The target is a copper-binding protein from Nocardia.

Target sequence: MTPRRGWGTKRQALTTLAALSALALAACSSGGGDPGAATDRESAITSSPGNSTQIAVSENEFSINIANPPSTAGAYTFVVENSGSVSHDLAIEGPGVESRRTPRIERGESGELAVDLEPGTYTLWCSVGNHRELGMSTEIIVS

Starting minibinder sequence: DAAEFRELFRGMSMDEIIDHVEKPVEAYLKARLRGIGSPKRRKRIIQRIQKAIMLFLIDFLDRNA

A model of the two together, with the target as the first chain:
């Protein structure tokens, strides 16, 4: 039962293109022009510029996966993707962090949780139903 | 059969189905395993069986949606 016949490609002509010419103000164009001092450049881009390091977390039934968990004190944002079929969340508890958690994250969606971590052991878990007891609990050690 | 089982949950999301099944399954296992082994061992056995049942149900519902 596949009445596909088709003409193929079609995608409708998109909505009208609103070609607003972007006015790019020439931001000061002298980005350090000549690199006079090779050792003297500011660290232009490290993996986490800014005041919060993002940590990717993936959740499914019934595990929490953190490929690069935080290991040092600092400001972090957990970015939690739900790659499973049911809703999950991420809760965290430990030194200086009490009762913090994301909202419920539907399948295929993401949520964020920003925390400041101190040295110590943190427990992370999913608080949905009994998912914690089914395997959604892990620890990270911050030094 | 799969179609009849799926029809029992018609109109329910995956979350709703899992929430609906979770507590009865736990209660059933607690009742069936009462008095077997130590309380700590029973708890672990129940958790493992419940996890397997929930994983099977999720996979079944996903494949037959």
């Amino acid at each position: 039962m596949t009445p596909r016949r088709g003409w193929g490609t079609k995608r409708q002509a998109l909505t009208t293109l609103a070609a607003l010419s972007a006015l790019a103000l020439a931001a000061c164009s002298s980005g350090g022009g000549d690199p006079g001092a090779a050792t003297d450049r500011e660290s232009a881009i490290t993996s986490s510029p800014g005041n919060s390091t993002q940590i990717a977390v993936s959740e499914n039934e019934f595990s929490i996966n953190i490929a690069n968990p935080p290991s040092t004190a600092g400001a972090y944002t957990f970015v939690v993707e739900n790659s499973g079929s049911v809703s999950h969340d991420l809760a965290i508890e430990g030194p200086g962090v009490e009762s913090r958690r994301t909202p419920r994250i539907e399948r295929g969606e993401s949520g964020e949780l920003a925390v400041d971590l101190e040295p110590g052991t943190y427990t992370l878990w999913c608080s949905v139903g009994n998912h914690r007891e089914l395997g959604m609990s892990t620890e990270i050690i911050v030094s | 059969d799969a179609a009849e089982f799926r029809e029992l949950f018609r109109g329910m999301s995956m979350d709703e189905i899992i929430d609906h099944v979770e507590k009865p399954v736990e209660a059933y296992l607690k009742a069936r395993l009462r008095g077997i082994g130590s309380p700590k061992r029973r708890k672990r056995i129940i958790q493992r069986i419940q996890k397997a049942i929930m994983l099977f149900l999720i996979d079944f519902l996903d494949r037959n949606a």

All structures and binding effects here are computed, and it would take experiments to confirm them.

## Variant 1: I58Y and D62Y

For the I58Y/D62Y variant, predicted affinity falls sharply relative to the starting design. In the binder's third helix, Ile58 originally rests against target Glu61 and Val86, while Asp62 hydrogen-bonds to target Ser85 and forms a salt bridge with target Arg107. The variant cannot be placed reliably on the target. Crowding by the rings and loss of the negative charge are both plausible causes. The starting sequence remains the working design.

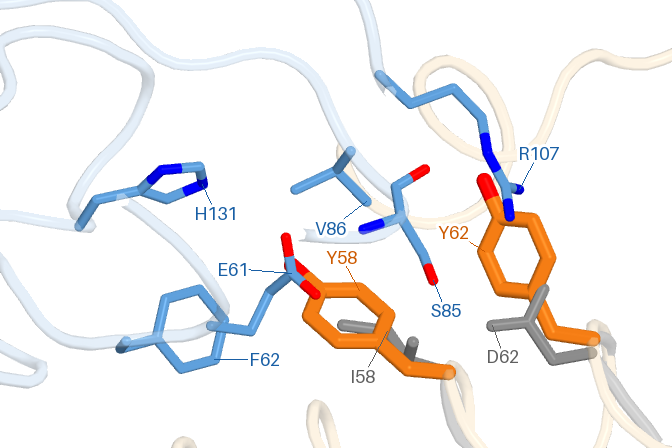
I58Y and D62Y near target Glu61, Ser85, Val86 and Arg107, with old side chains in gray, new ones in orange and target residues in blue. Each close-up shows one of several predicted models, with close polar atoms joined by dashes; the text goes by what most predictions agree on, which may be fewer bonds.

## Variant 2: D15R and I18S

Here D15R with I18S greatly lowers predicted binding. In the binder's second helix, Asp15 lies against target Val86 and Ser87, hydrogen-bonding to the serine's side chain and backbone, and Ile18 grazes target Val86. The variant has no dependable binding position. Although arginine removes a like-charge pairing with target Glu106, it probably cannot replace aspartate as a hydrogen-bond acceptor, and serine gives up nonpolar surface. Neither change is kept.

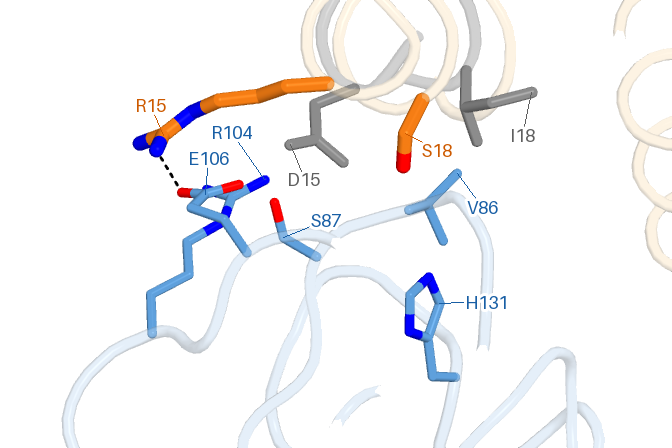
D15R and I18S beside target Val86, Ser87, Arg104 and Glu106.

## Variant 3: E22L and Q47R

If I had to sum up the prediction for E22L with Q47R in a word, it'd be neutral. Binder Glu22, in the second helix, hydrogen-bonds to target Asn130, whereas leucine makes no lasting contact. In the third helix, Arg47 settles against target Glu133 and Leu134, which Gln47 only brushes. The binder also shifts, bringing its Met14 onto target Val86 and its Met54 onto target Leu134. The new packing may offset the lost hydrogen bonds. The working design stays as it is.

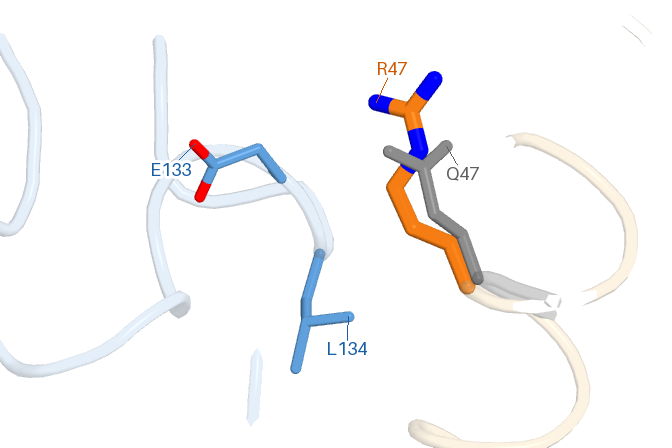
Q47R beside target Glu133 and Leu134.

## Variant 4: I58V and D62S

If this binder takes I58V and D62S, it is expected to bind less strongly. The smaller Val58 still meets target Glu61 but loses Val86. Ser62 keeps the hydrogen bond to target Ser85 but has no charge to pair with Arg107. As the binder shifts, its Met14 gains target Val86 and its Leu55 leaves target Phe62. Each replacement seems to do only part of the original job, and both are dropped.

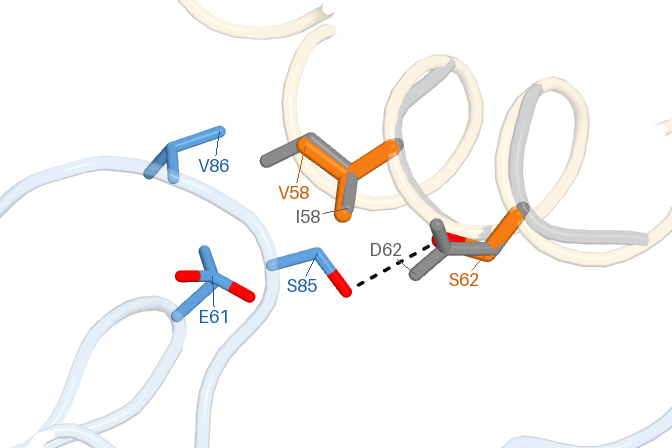
I58V and D62S with target Glu61, Ser85 and Val86.

## Variant 5: Q47H and I58N

Carrying Q47H and I58N, the binder is predicted to bind far worse than the working design. No convincing complex emerges. Binder Gln47 has only a glancing contact with target Glu133 and Leu134, so I suspect the polar asparagine, which replaces Ile58's hydrocarbon surface against target Glu61 and Val86. The pair cannot establish that, and it is set aside.

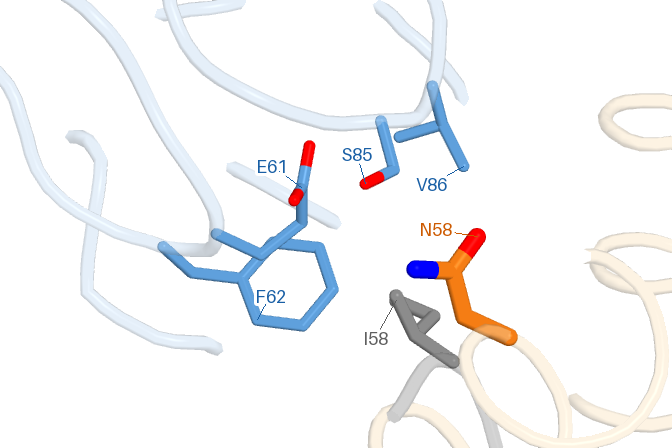
I58N near target Glu61, Phe62, Ser85 and Val86.

## Variant 6: K51A and D62S

For the K51A/D62S variant, computed affinity falls. Binder Lys51, in the third helix, lies along target Phe62 and Leu134 and hydrogen-bonds to the Leu134 backbone. Alanine has neither that reach nor a side-chain donor, and Ser62 cannot form the salt bridge to target Arg107. Either loss could matter, though the variant's placement is too uncertain to check. The working design is unchanged.

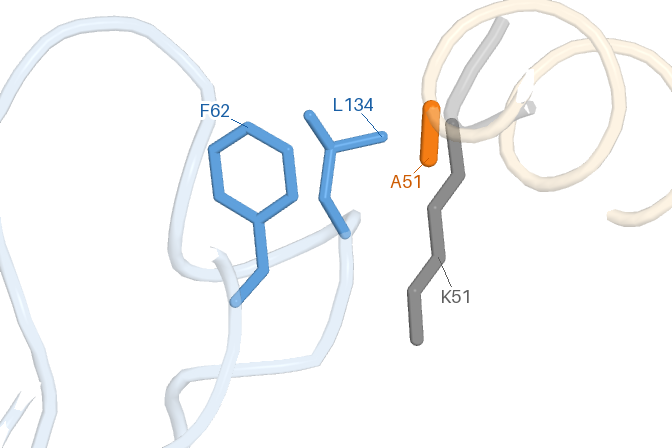
K51A beside target Phe62 and Leu134.

## Variant 7: M14H and H20Y

Here M14H with H20Y raises predicted binding. Both sit in the binder's second helix. His14, like the methionine before it, only skims target Ser85, Val86 and Arg107, and neither residue at position 20 touches the target consistently in this comparison. The binder shifts, but the contacts don't explain the gain. Both changes enter the working design.

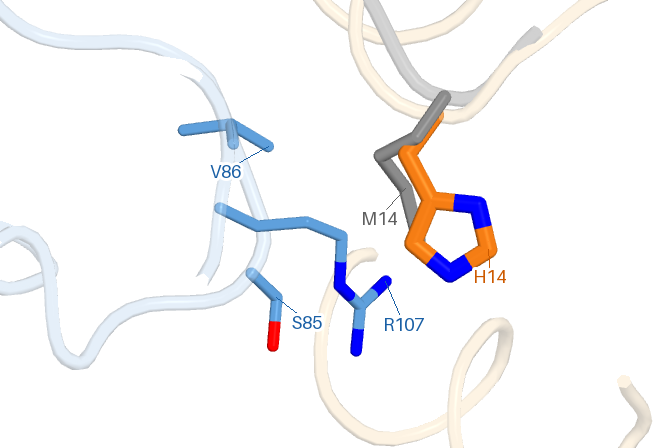
M14H near target Ser85, Val86 and Arg107.

## Variant 8: K51D and I58V

Summed up briefly, the prediction for K51D with I58V is much worse. In the working design, Lys51 leans on target Phe62, and Ile58 on target Glu61, Phe62 and Val86. The variant finds no reliable fit. Both changes shorten side chains that cover Phe62, and aspartate also brings negative charge toward target Glu133, which may add to the cost. Neither is carried forward.

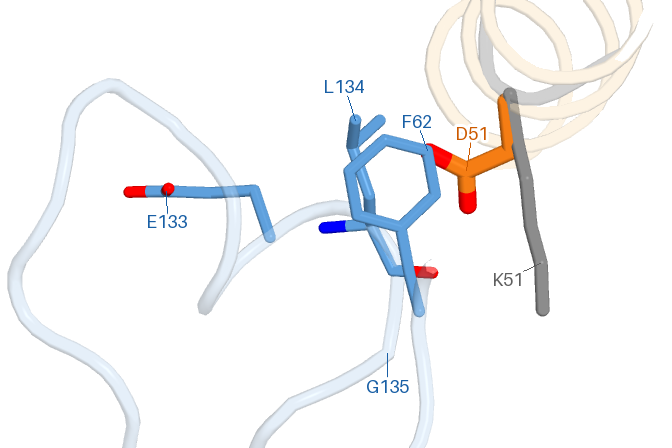
K51D with target Phe62, Glu133 and Leu134.

## Variant 9: Y28F and D62N

With Y28F and D62N, the binder is expected to hold the target less strongly. Position 28, in the second helix, has no persistent target contact with either ring here. Asn62 preserves the hydrogen bond to target Ser85 but loses the salt bridge to Arg107. Binder His14 picks up a hydrogen bond to that arginine, while Ile58 loses target Val86. Asparagine is close to aspartate in size, which points to the charge as the useful feature, although Y28F could contribute. Both are discarded.

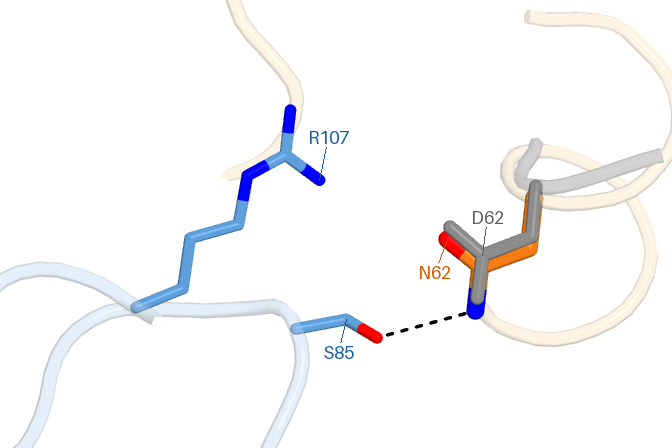
D62N beside target Ser85 and Arg107.

## Variant 10: I18Y

Carrying I18Y, the binder is predicted to bind better than the working design. Where isoleucine hardly reaches target Val86, tyrosine nestles against target Phe62, Val86 and His131 and hydrogen-bonds to Asn130. A long aromatic side chain with a polar tip appears well suited to this partly nonpolar patch.

The binder shifts, and its His14 and Lys51 gain hydrogen bonds to the backbones of target Ser85 and Leu134, respectively. Its Asp15 moves away from the like charge of target Glu106, while its Gln50 and Ile58 lose their respective packing on target Leu134 and Val86. I18Y joins the working design.

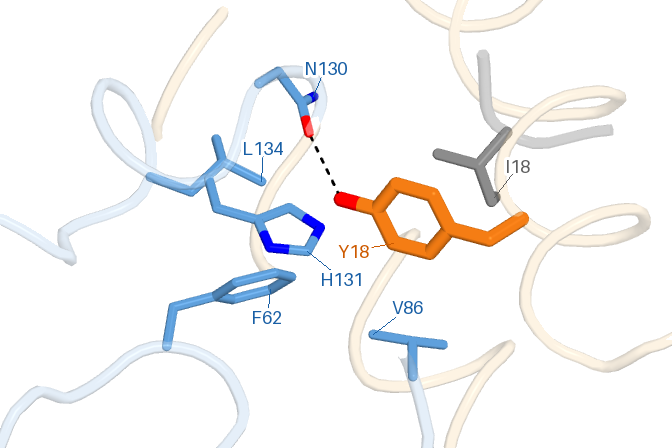
I18Y among target Phe62, Val86, Asn130 and His131.

## Variant 11: Q50Y and A52E

For the Q50Y/A52E variant, predicted affinity drops steeply. In the third helix, Tyr50 turns a faint contact with target Asn130 into a hydrogen bond and rests on both Asn130 and Leu134. Binder position 52 stays out of contact. The binder moves and its His14 meets target Arg107, but its Tyr18 loses target Asn130 and His131, and its Glu22 also comes off Asn130. The new tyrosine may be displacing more valuable interactions, though an effect of Glu52 cannot be excluded. The pair is not kept.

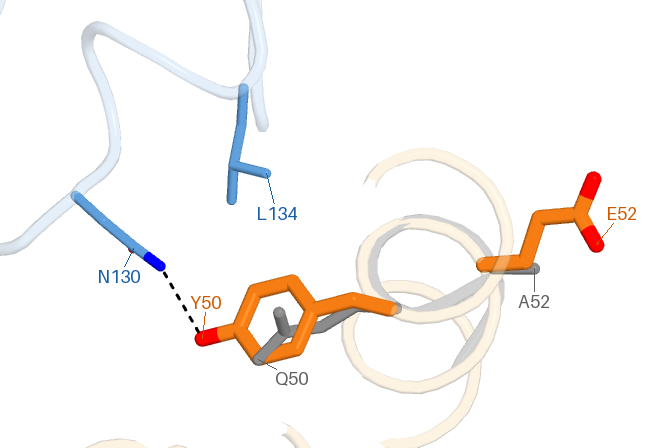
Q50Y and A52E with target Asn130 and Leu134.

## Variant 12: E22L

Here E22L alone lowers predicted binding severely. Binder Glu22 sits against target Asn130, and with leucine there is no trustworthy bound arrangement. A polar side chain probably suits that amide better. The same change is tolerated in variant 3, perhaps because Q47R compensates or because that earlier interface, without Tyr18, sits differently. Glu22 stays.

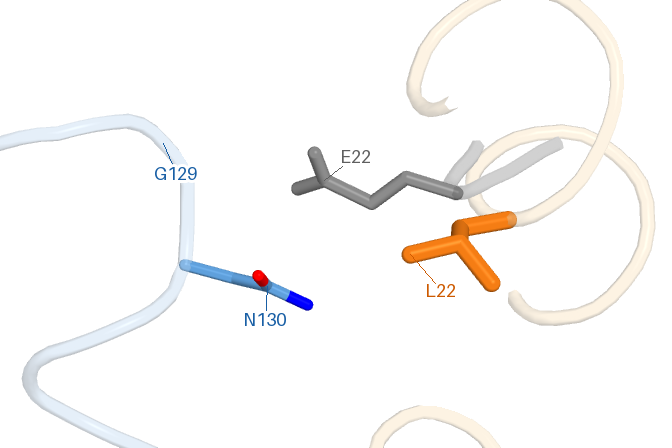
E22L beside target Gly129 and Asn130.

## Variant 13: E22N

In a word, the computed verdict on E22N is worse. Asn22 does hydrogen-bond to target Asn130, but the binder repositions. Its His14 comes against target Arg107, its Asp62 loses the salt bridge to that arginine, and its Glu26 approaches the like-charged target Glu133. The local hydrogen bond apparently fails to pay for poorer electrostatics elsewhere, so the working design keeps glutamate.

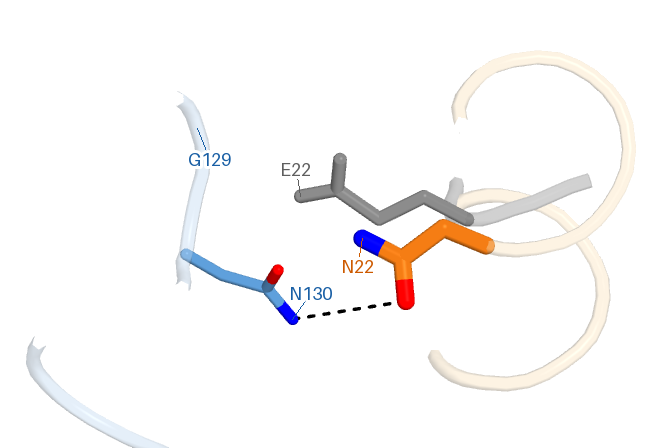
E22N beside target Gly129 and Asn130.

## Variant 14: P39S and I58V

If the binder is given P39S and I58V, it is predicted to bind less strongly. Position 39, in the third helix, makes no regular target contact before or after, and Val58 meets target Glu61 as isoleucine does. The differences lie elsewhere: binder His14 gains target Arg107, but Asp15 slips off target Val86 and the Asp62 salt bridge breaks. Either change could cause this shift, and neither is retained.

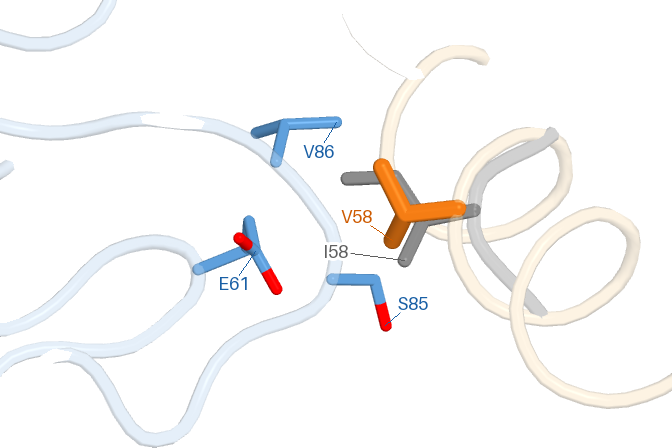
I58V near target Glu61, Ser85 and Val86.

## Variant 15: Y18F and I53A

Carrying Y18F and I53A, the binder is modelled as binding far worse than the working design. Phenylalanine lacks the hydroxyl that links Tyr18 to target Asn130. Binder Ile53, in the third helix, has no stable target contact at this stage, but trimming it could loosen the binder's own packing. With no well-defined complex, both explanations remain open. The pair is dropped.

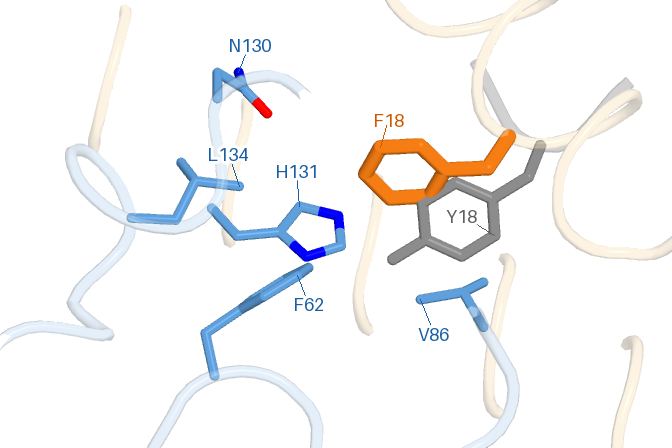
Y18F among target Phe62, Val86, Asn130 and His131.

## Variant 16: Y18H

For the Y18H variant, computed affinity falls a long way, and the binder's position becomes uncertain. Histidine is aromatic and can hydrogen-bond, but it is shorter and more polar than tyrosine. It probably cannot cover target Phe62, Val86 and His131 while also reaching Asn130. Tyr18 stays.

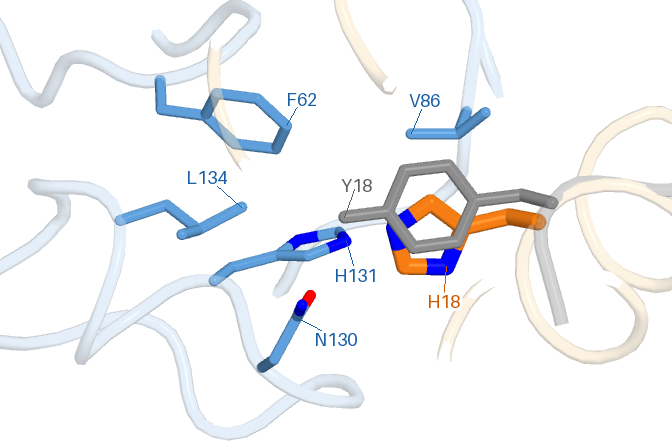
Y18H among target Phe62, Val86, Asn130 and His131.

## Variant 17: Q47N and A65P

Here Q47N with A65P raises predicted binding. Asn47 touches target Glu133 and Leu134 as lightly as glutamine does, and position 65, at the binder's tail, remains without a lasting contact. The binder shifts so that its His14 trades a backbone hydrogen bond with target Ser85 for packing on that residue, and its Glu26 nears target Glu133. None of this clearly accounts for the improvement. Both changes are carried forward.

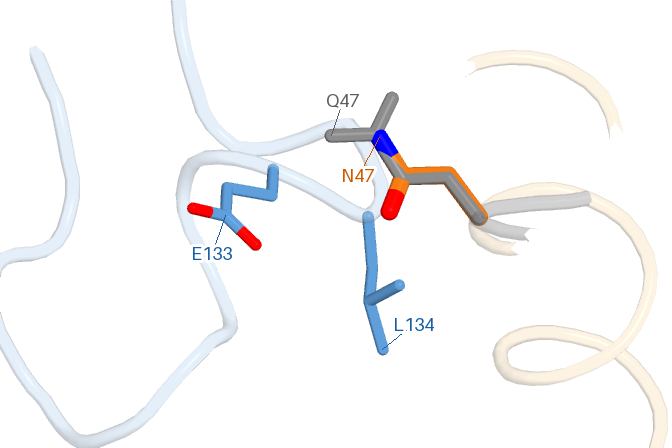
Q47N beside target Glu133 and Leu134.

## Variant 18: F5L and Y18F

My short summary of the prediction for F5L with Y18F is much worse. In the first helix, Leu5 loses phenylalanine's slight contact with target Ala13. Phe18 still lies on target Phe62 and Val86, but loses His131 and the hydrogen bond to Asn130.

Elsewhere, binder Asp15 leaves target Val86 and approaches the like-charged Glu106, binder Lys51 loses packing on target Leu134, and binder His14 returns to hydrogen-bonding with the target Ser85 backbone. Together with variant 15, this suggests that the hydroxyl helps seat the binder, although Y18F is never tested alone. Neither change is kept.

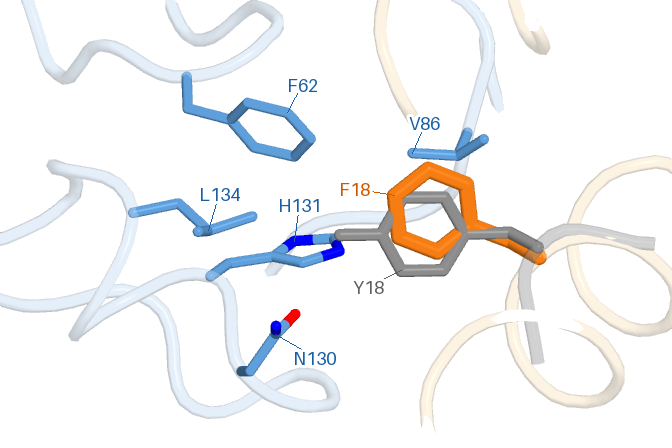
Y18F with target Phe62, Val86, Asn130 and His131.

## The resulting design and what the target wants

The best design overall is variant 17, which carries M14H, I18Y, H20Y, Q47N and A65P. It is predicted to bind far better than the start, and its interface is modelled with confidence.

Final sequence: DAAEFRELFRGMSHDEIYDYVEKPVEAYLKARLRGIGSPKRRKRIINRIQKAIMLFLIDFLDRNP

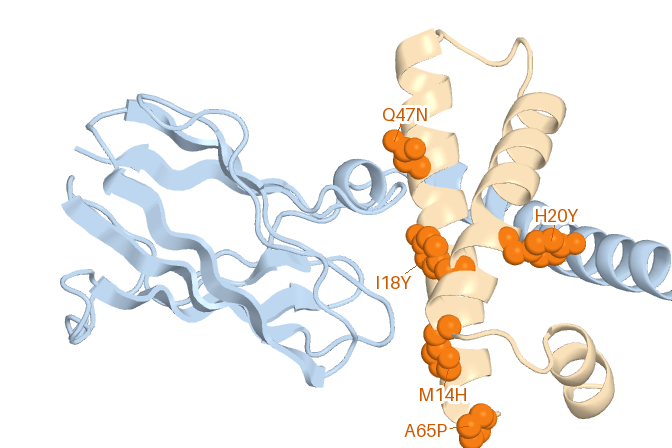
The whole final complex, with the target in pale blue, the binder in pale orange and side chains that differ from the start as orange spheres.

In the binder's second helix, the predictions favor tyrosine at 18, with its ring on target Phe62, Val86 and His131 and its hydroxyl at Asn130. This is the only gain traced to a single change. They also favor glutamate at 22 against target Asn130 and, on weaker evidence, aspartate at 15, which hydrogen-bonds to target Ser87 and pairs with Arg104 in the final model. His14 and Tyr20 are supported only as a pair. In that model His14 meets target Ser85 and Arg107, while Tyr20 rests on target Lys10 and Leu14, part of a helical stretch also contacted by binder Leu8, Val21, Pro24, Tyr28 and Ile53.

In the third helix, where all the evidence comes from paired changes, the predictions favor a long lysine at 51 across target Phe62 and Leu134, isoleucine at 58 against target Glu61 and Val86, and a negatively charged aspartate at 62 for target Ser85 and Arg107. Binder Met54 and Leu55 add nonpolar cover on target Phe62, and binder Lys43 pairs with target Glu133, though these are never varied.

The predictions argue against replacing binder Tyr18 or Glu22, shortening Lys51, resizing Ile58 or neutralizing Asp62. They also disfavor changes that gain a local contact while pulling established ones away from target Asn130 or Arg107.